# Tuning an antibody against a Thoeris anti-defense 2-like protein

The starting design is an antibody Fv that rests all three heavy-chain binding loops and two light-chain loops against its target, a Thoeris anti-defense 2-like domain-containing protein.

Target: MDIGYARDLIKQGKKAARKGWNGSNMFIYYVPAASYPPVTDVAKEAFGGEDVPYREYVALKTAQGDVATWSPSGSDFLADDWVEVTEGGN

Starting design: VH: EVQLVESGGGLVKPGGSLRLSCAASGFKVRFNIMHWVRQTPEKRLEWVATILPSGDETYFPDSVKGRFTISRDNAKNSLYLQMNSLRAEDTAVYYCARGRPQPEEGFKGYFDVWGQGTTVTVSS VL: DIVMTQTPLSLSVTPGQPASISCKSSQRLDDSFIPTSLNWYLQKPGQSPQLLIYYVSNRASGVPDRFSGSGSGTDFTLKISRVEAEDVGVYYCMQNTFFRPTFGGGTKVEIK

The two are predicted to dock like this:
């Protein structure tokens, strides 16, 4: 399936991945815009200790087990091997 | 102080329409995920609508999809629920609620602030 | 949709005694990556629901430590170590997997 399918999946709260990621346990998911309490001193100062509003973004659960922000490469954008990741699936 | 205050409830006949309002204070609706949840006369709680801060993305359960719409007015810091083609089973107390997801969880989260509720009665 | 089943439907408890409420989901709520979004609300008489426990076991601000949550998979429990008069009301569990939240049917707690 194309990247449009992946977008639709993550906007429904589901996980998406490329088959070409070959069981790396990588997937993308949607993070909606929302407000969160500040954690860092810079954020506390900049927002006066109030909640910090964040824009939406796409997250990548990496092969190393942490999370990064994700932007598609040109090959990700053009790919036709997008699939849903289900619990226990790769 | 964070508060949500619902209004616009009332008595309406089946097939009728009603618009609920939710006024927020102490935070900005434009930056938060907002929900409507209803409580039936049997005291069951049911989620009925979600609106995201960006892109006017909205979500509904099948029971109300196509009949209800959710919107916001960021300038008035207010949330709305337009209810059309009302049925007897839509009789409930309607609450607006603020969602509190964590970034790594996407839509997973909880409702941390609820309003006081407004009563909708759909009856002949 | 994920069905949440609460037991018992009601409890009548002597003040100072413990209470336990079960919440079971129709499918697993755990994910190896993210915390389980299983939450508990208390609706006191004449009030709107208020958050009690979030993500299985975290107490919301101002919630006394006599309240505790636990569980995994499909089975979750709210415990009150010593029920007080102010604890009367209806307790609801709620799951919010993928943004399709569903609630348990409620458990009414009374003082006898």
């Amino acid at each position: 399936m194309d990247i449009g399918y992946a977008r639709d999946l993550i906007k429904q709260g589901k996980k998406a991945a490329r088959k070409g990621w070959n069981g790396s346990n990588m997937f993308i998911y949607y993070v909606p815009a929302a407000s969160y309490p500040p954690v860092t001193d810079v954020a506390k100062e900049a927002f006066g200790g109030e909640d910090v509003p964040y824009r939406e973004y796409v997250a990548l659960k990496t092969a190393q087990g942490d999370v990064a922000t994700w932007s598609p490469s040109g090959s990700d954008f053009l790919a036709d091997d997008w699939v849903e990741v289900t619990e226990g699936g790769n | 102080e964070v508060q949500l205050v619902e209004s616009g409830g009332g008595l309406v006949k089946p097939g009728g329409s009603l618009r609920l309002s939710c006024a927020a204070s102490g935070f900005k609706v434009r930056f938060n995920i907002m929900h409507w949840v209803r409580q039936t006369p049997e005291k069951r709680l049911e989620w009925v609508a979600t609106i995201l801060p960006s892109g006017d993305e909205t979500y509904f359960p099948d029971s109300v999809k196509g009949r209800f719409t959710i919107s916001r007015d960021n300038a008035k810091n207010s949330l709305y629920l337009q209810m059309n083609s009302l049925r007897a089973e839509d009789t409930a107390v309607y609450y607006c609620a603020r969602g509190r997801p964590q970034p790594e969880e996407g839509f997973k989260g909880y409702f941390d602030v609820w309003g006081q509720g407004t009563t909708v009665t759909v009856s002949s | 949709d994920i069905v949440m089943t609460q037991t018992p439907l009601s409890l009548s408890v002597t003040p100072g005694q413990p209470a336990s409420i079960s919440c079971k989901s129709s499918q697993r709520l755990d994910d190896s990556f993210i915390p389980t979004s299983l939450n508990w609300y208390l609706q006191k008489p004449g009030q709107s629901p208020q958050l009690l426990i979030y993500y299985v076991s975290n107490r919301a601000s101002g919630v006394p430590d006599r309240f505790s949550g636990s569980g995994s998979g499909t089975d979750f429990t709210l415990k009150i170590s010593r029920v007080e008069a102010e604890d009367v009301g209806v307790y609801y569990c709620m799951q919010n997997t993928f943004f399709r939240p569903t609630f348990g049917g409620g458990t009414k707690v009374e003082i006898k």

Numbering runs sequentially along each chain. The heavy chain covers the target's Tyr29 to Tyr36 stretch and forms salt bridges with target Lys11 and Asp51. Light-chain Phe33 nestles against target Phe27, Tyr29, Lys61 and Val67.

All structures and outcomes here are computed, with no affinity measurements behind them. Each candidate modifies the incumbent, the best design so far.

## Heavy-chain Phe107Pro, light-chain Phe99Leu

Both phenylalanines touch target Gln12 and Gly13, and Phe107 also reaches Lys11, Tyr30 and Pro32. Against the starting design, these substitutions lower predicted affinity and are dropped. No reliable pose emerges to explain why.

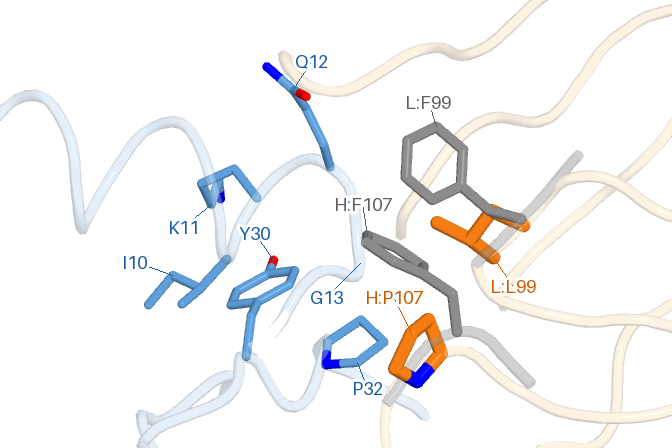
Heavy-chain Phe107Pro and light-chain Phe99Leu, with old side chains gray, new ones orange, and target residues including Gln12 and Gly13 blue. Each close-up shows one of several predicted models, with close polar atoms joined by dashes; the text goes by what most predictions agree on, which may be fewer bonds.

## Heavy-chain Pro53Val, Glu104His, Phe107Pro

Pro53 touches target Ala33, Glu104's backbone hydrogen-bonds to target Tyr29, and Phe107 covers the patch around target Gly13. With these substitutions, affinity is expected to be lower, so the start remains the incumbent. The pose is too uncertain to assign blame.

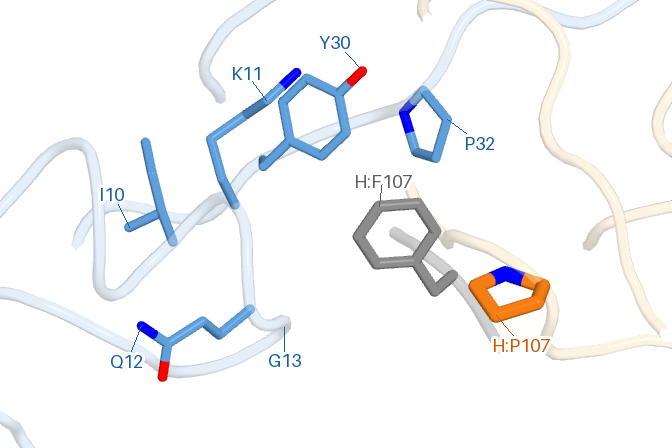
Heavy-chain Phe107Pro beside target Lys11, Tyr30 and Pro32.

## Heavy-chain Phe31Thr and Glu57Asp, light-chain Ile34Phe

Phe31 touches target Pro53 and bonds through its backbone to target Ser35. Glu57 pairs with target Lys11, while Ile34 has no lasting partner. When these substitutions are applied, modelled binding strengthens, giving a new incumbent.

Thr31 adds a hydrogen bond to target Ser35, Asp57 keeps the salt bridge despite nearby target Glu56, and Phe34 reaches target Lys15 and Tyr29. Heavy-chain Ser54 gains a bond to target Tyr30, and light-chain Ser32 now bonds to target Glu87. Any of these gains could contribute.

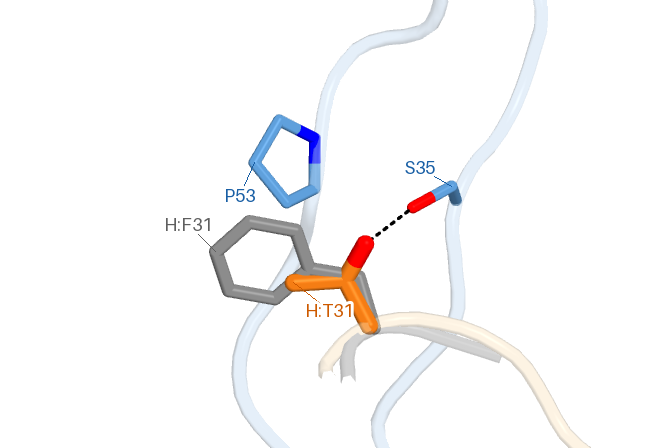
Heavy-chain Phe31Thr beside target Ser35 and Pro53.

## Heavy-chain Ser54Ile, light-chain Asp31Ser

Ser54 hydrogen-bonds to target Tyr30 and Glu56, while Asp31 pairs with target Lys15 near Glu87. Under these substitutions, predicted binding is far worse, and the incumbent stays. There is no dependable pose, though losing both a hydroxyl and a paired charge is plausibly costly.

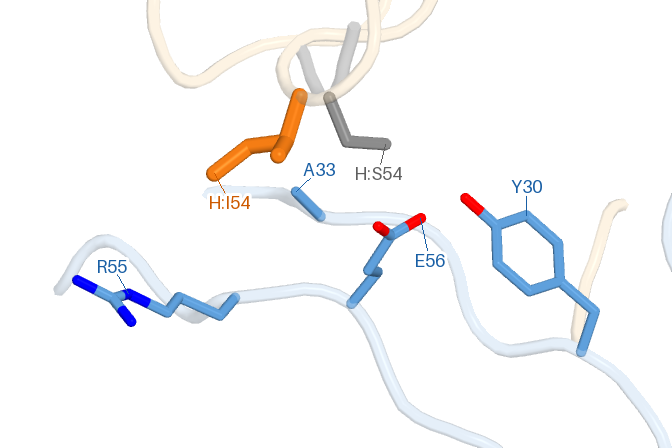
Heavy-chain Ser54Ile beside target Tyr30 and Glu56.

## Heavy-chain Glu104Gly, Glu105Val

Glu104 holds target Tyr29 through its backbone, and Glu105 only grazes it. Relative to the incumbent, this pair raises predicted affinity and is carried forward.

Both contacts persist, while heavy-chain Ser54 loses its bond to target Tyr30, so contacts do not explain the gain. Shedding unpaired negative charges may help against this acidic target.

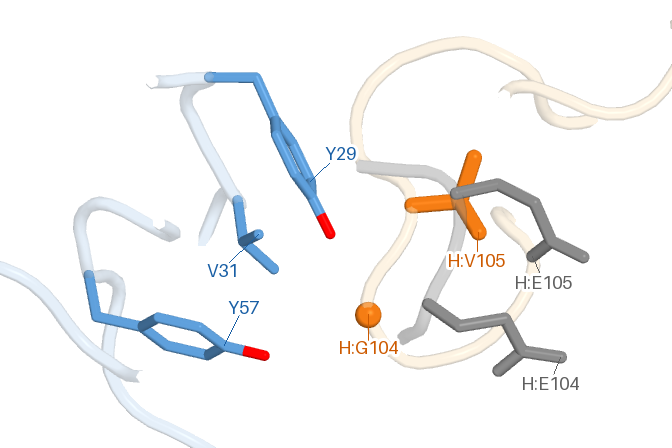
Heavy-chain Glu104Gly and Glu105Val beside target Tyr29, Val31 and Tyr57.

## Heavy-chain Pro53Val, Pro101Met, Phe107Pro

Pro53 meets target Ala33, Pro101 meets target Ala34 and Tyr36, and Phe107 spans target Lys11 to Gly13 plus Tyr30. Once these substitutions are in, predicted affinity is about the same, and none is kept.

Val53 retains its partner, Met101 touches target Pro32 and Tyr36, and Pro107 keeps only Gly13. Light-chain Phe98 picks up target Lys14. Gains may offset losses, and Phe107 appears replaceable in this setting.

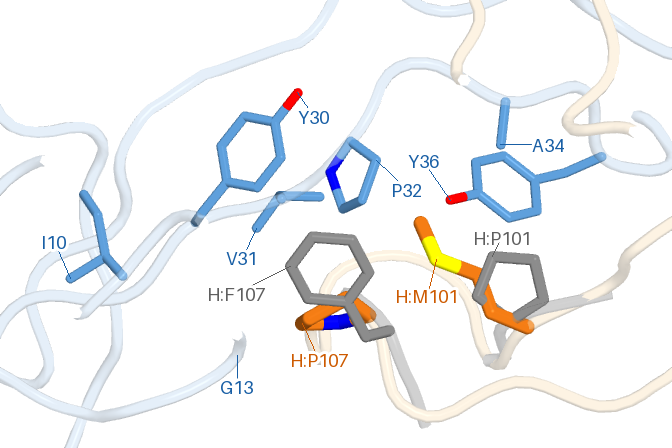
Heavy-chain Phe107Pro and Pro101Met beside target Gly13, Pro32 and Tyr36.

## Heavy-chain Ile33Val, Ser54Leu

Ile33 rests on target Pro32, and Ser54 bonds to target Glu56. With both replaced, binding is expected to weaken, so the incumbent holds.

The shorter valine loses its contact, leucine merely brushes target Tyr54 and Arg55, and heavy-chain Pro101 leaves target Ala34. Lost packing and the missing hydroxyl may both matter.

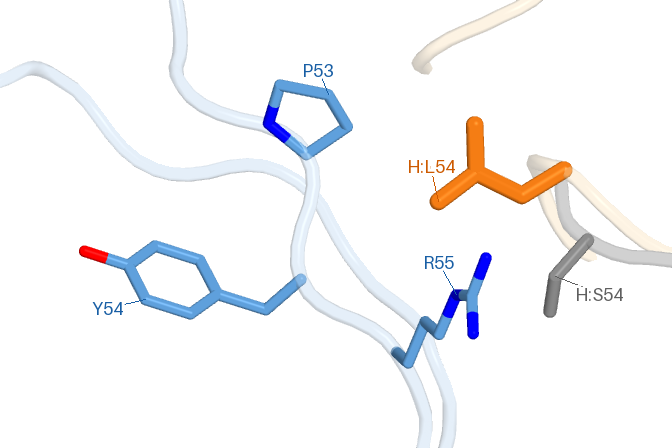
Heavy-chain Ser54Leu near target Tyr54 and Arg55, with the old binder overlaid on the new pose.

## Heavy-chain Asn32Asp, Ser54Ile, Pro103Glu

Asn32 skims target Ser35, Ser54 engages target Glu56, and Pro103 lies against target Tyr36. Under these substitutions, computed binding is worse, and the candidate is discarded.

Asp32 and Glu103 keep those contacts, but Ile54 only grazes target Ala33. Heavy-chain Thr31 loses its backbone-to-backbone bond with target Ser35, and heavy-chain Leu52 leaves target Tyr30, suggesting a wider disturbance.

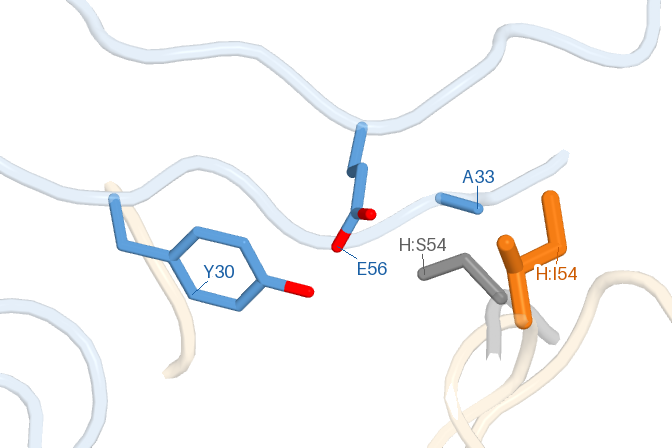
Heavy-chain Ser54Ile beside target Tyr30, Ala33 and Glu56.

## Heavy-chain Thr31Phe, Pro101Met

Thr31 contacts target Ser35 and Pro53, while Pro101 touches target Ala34 and Tyr36. Compared with the incumbent, these substitutions raise predicted affinity, and both are kept.

The restored Phe31 gives up threonine's side-chain bond but preserves the backbone bonds. Met101 trades target Ala34 for Pro32, and its flexible, nonpolar chain may suit the rings of Pro32 and Tyr36. Neither substitution can be credited alone.

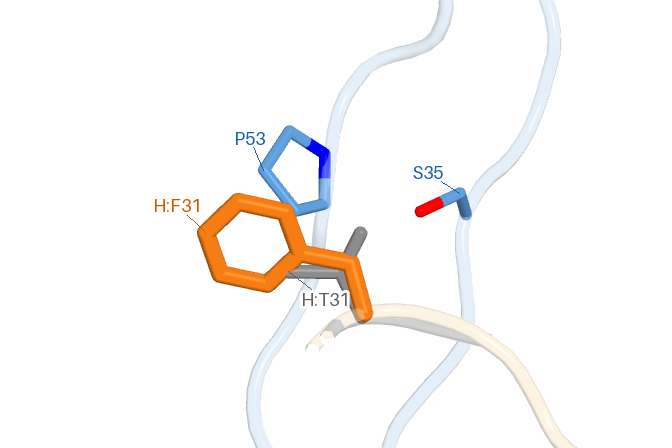
Heavy-chain Thr31Phe beside target Ser35 and Pro53.

## Heavy-chain Phe31Val, Ile33Trp, Gly104Tyr

The backbones of Phe31 and Gly104 bond to target Ser35 and Tyr29 respectively, and Ile33 touches target Pro32. With these substitutions in place, predicted affinity is far lower, and the incumbent stands.

Trp33 adds target Ala33 and Ala34, Tyr104 switches to target Tyr36, and Val31 loses the backbone-to-backbone bond. Heavy-chain Leu52 and Tyr59 lose their contacts, so the bulky rings may be displacing the antibody.

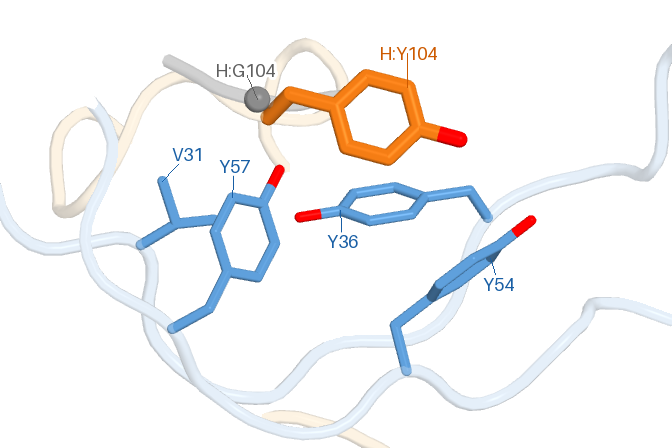
Heavy-chain Gly104Tyr beside target Val31, Tyr36 and Tyr57.

## Heavy-chain Leu52Ile, Ser54Asn

Leu52 lies across target Tyr30 and Pro32, and Ser54 sits against target Glu56. When this pair is applied, modelled binding weakens, so it is dropped.

Ile52 loses Tyr30, while Asn54 keeps the hydrogen bond without the close packing. Shape seems to matter even when chemistry is conserved.

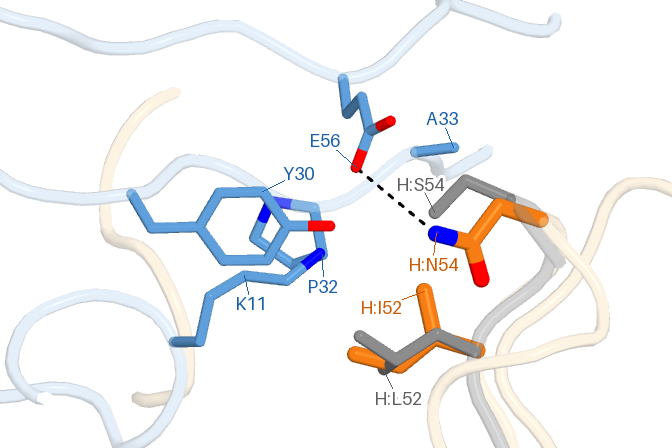
Heavy-chain Ser54Asn and Leu52Ile beside target Tyr30, Pro32 and Glu56.

## Heavy-chain Asn32Thr and Met101Val, light-chain Ser32Met

Asn32 brushes target Ser35, Met101 spans target Pro32 and Tyr36, and Ser32 bonds to target Glu87. Under these substitutions, predicted binding is worse, leaving the incumbent in place.

Thr32 and Met32 find no stable partners, Val101 reaches only Tyr36, and heavy-chain Arg100 loses its bond to target Ser35. Shorter reach and lost hydrogen bonds are plausible causes.

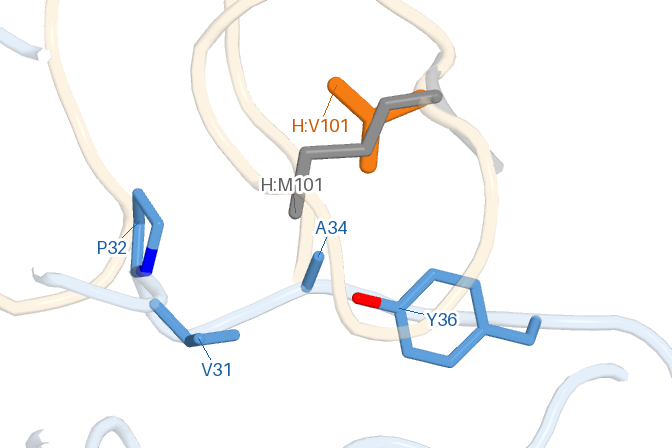
Heavy-chain Met101Val beside target Pro32 and Tyr36.

## Heavy-chain Tyr59Ala, Arg100Asn

Tyr59 and Arg100 bond to the target backbone at Lys11 and Ser35 respectively, and Arg100 also pairs with target Asp51. Against the incumbent, these substitutions sharply lower predicted affinity and are rejected.

Neither replacement holds a contact, probably because both are too short and asparagine lacks the positive charge.

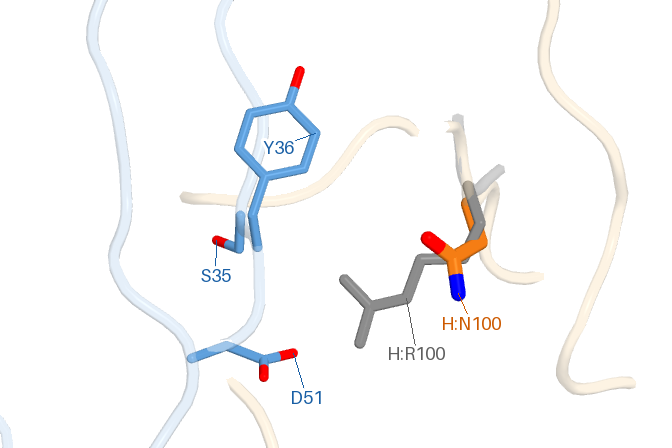
Heavy-chain Arg100Asn beside target Ser35 and Asp51.

## Heavy-chain Leu52Phe, Ser54Phe, Gly106Met

Leu52 covers target Tyr30 and Pro32, Ser54 bonds to target Glu56, and Gly106 skims target Tyr30 to Pro32. Once all three change, affinity is expected to be far lower, so the incumbent remains.

Phe52 keeps only Pro32, Phe54 moves to target Ala33, and Met106 meets target Gly13. The added bulk probably spoils a close fit.

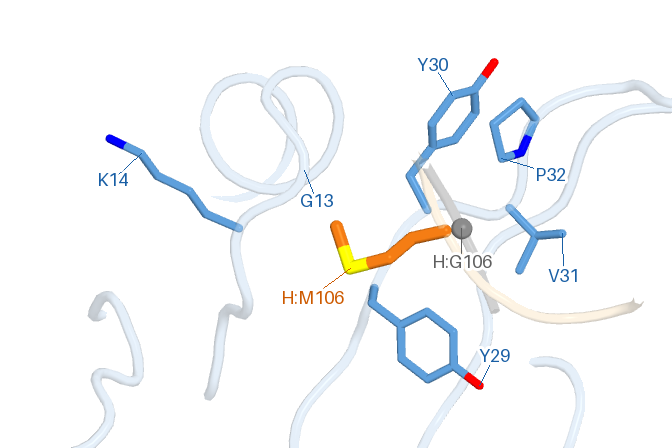
Heavy-chain Gly106Met beside target Gly13, Tyr30 and Pro32.

## Heavy-chain Ser54Thr, light-chain Phe34Tyr

Ser54 contacts target Glu56, while Phe34 leans on target Lys15 and Tyr29. When these substitutions are applied, binding is predicted to weaken, and neither is kept.

Thr54 retains the hydrogen bond but not the packing, and Tyr34 loses target Tyr29. Light-chain Phe99 gains target Gly13 as heavy-chain Phe107 loses target Gln12. Even small additions may shift the fit.

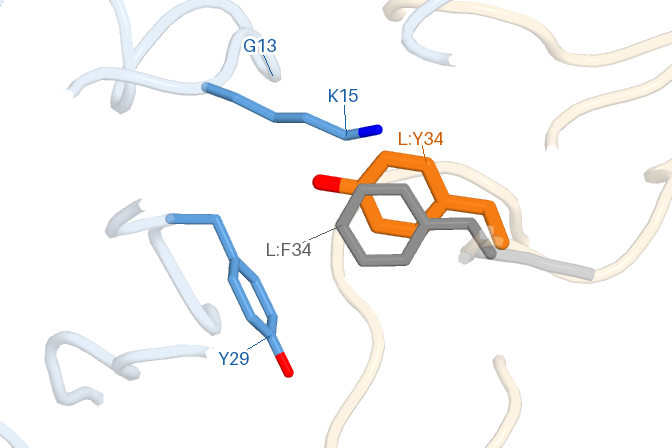
Light-chain Phe34Tyr beside target Gly13, Lys15 and Tyr29.

## What this target wants

The best design overall: VH: EVQLVESGGGLVKPGGSLRLSCAASGFKVRFNIMHWVRQTPEKRLEWVATILPSGDDTYFPDSVKGRFTISRDNAKNSLYLQMNSLRAEDTAVYYCARGRMQPGVGFKGYFDVWGQGTTVTVSS VL: DIVMTQTPLSLSVTPGQPASISCKSSQRLDDSFFPTSLNWYLQKPGQSPQLLIYYVSNRASGVPDRFSGSGSGTDFTLKISRVEAEDVGVYYCMQNTFFRPTFGGGTKVEIK

It carries heavy-chain Glu57Asp, Pro101Met, Glu104Gly and Glu105Val, plus light-chain Ile34Phe. Its predicted binding is far better than the start's, with moderate confidence in the modelled interface.

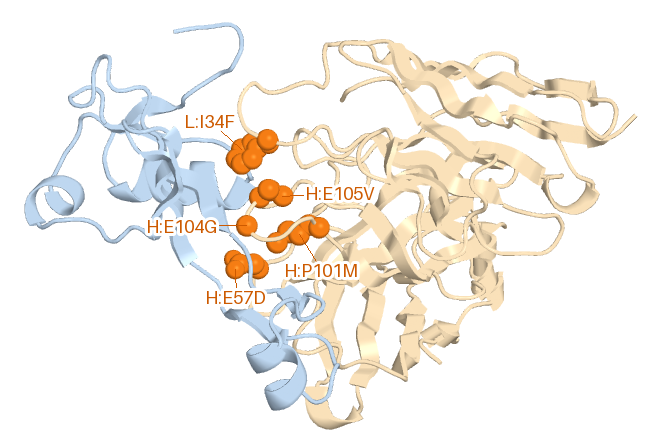
The final complex, with the target pale blue, the binder pale orange, and side chains that differ from the start as orange spheres.

Because substitutions always come in groups, individual preferences are inferences. The predictions favor nonpolar packing along target Tyr29 to Tyr36, supplied by heavy-chain Ile33, Leu52 and Met101 and light-chain Phe33 and Phe34. Heavy-chain Phe31 and Gly104 add backbone hydrogen bonds.

Around that core, they favor complementary charges: heavy-chain Arg100 for target Asp51, heavy-chain Asp57 for target Lys11, and light-chain Asp31 for target Lys15. They also favor hydroxyls on heavy-chain Ser54 and Tyr59 and light-chain Ser32.

The predictions argue against shortening these polar anchors or adding bulk around heavy-chain positions 33, 52, 104 and 106. Heavy-chain position 54 looks best left small and polar, since every candidate replacing its serine is predicted to bind worse.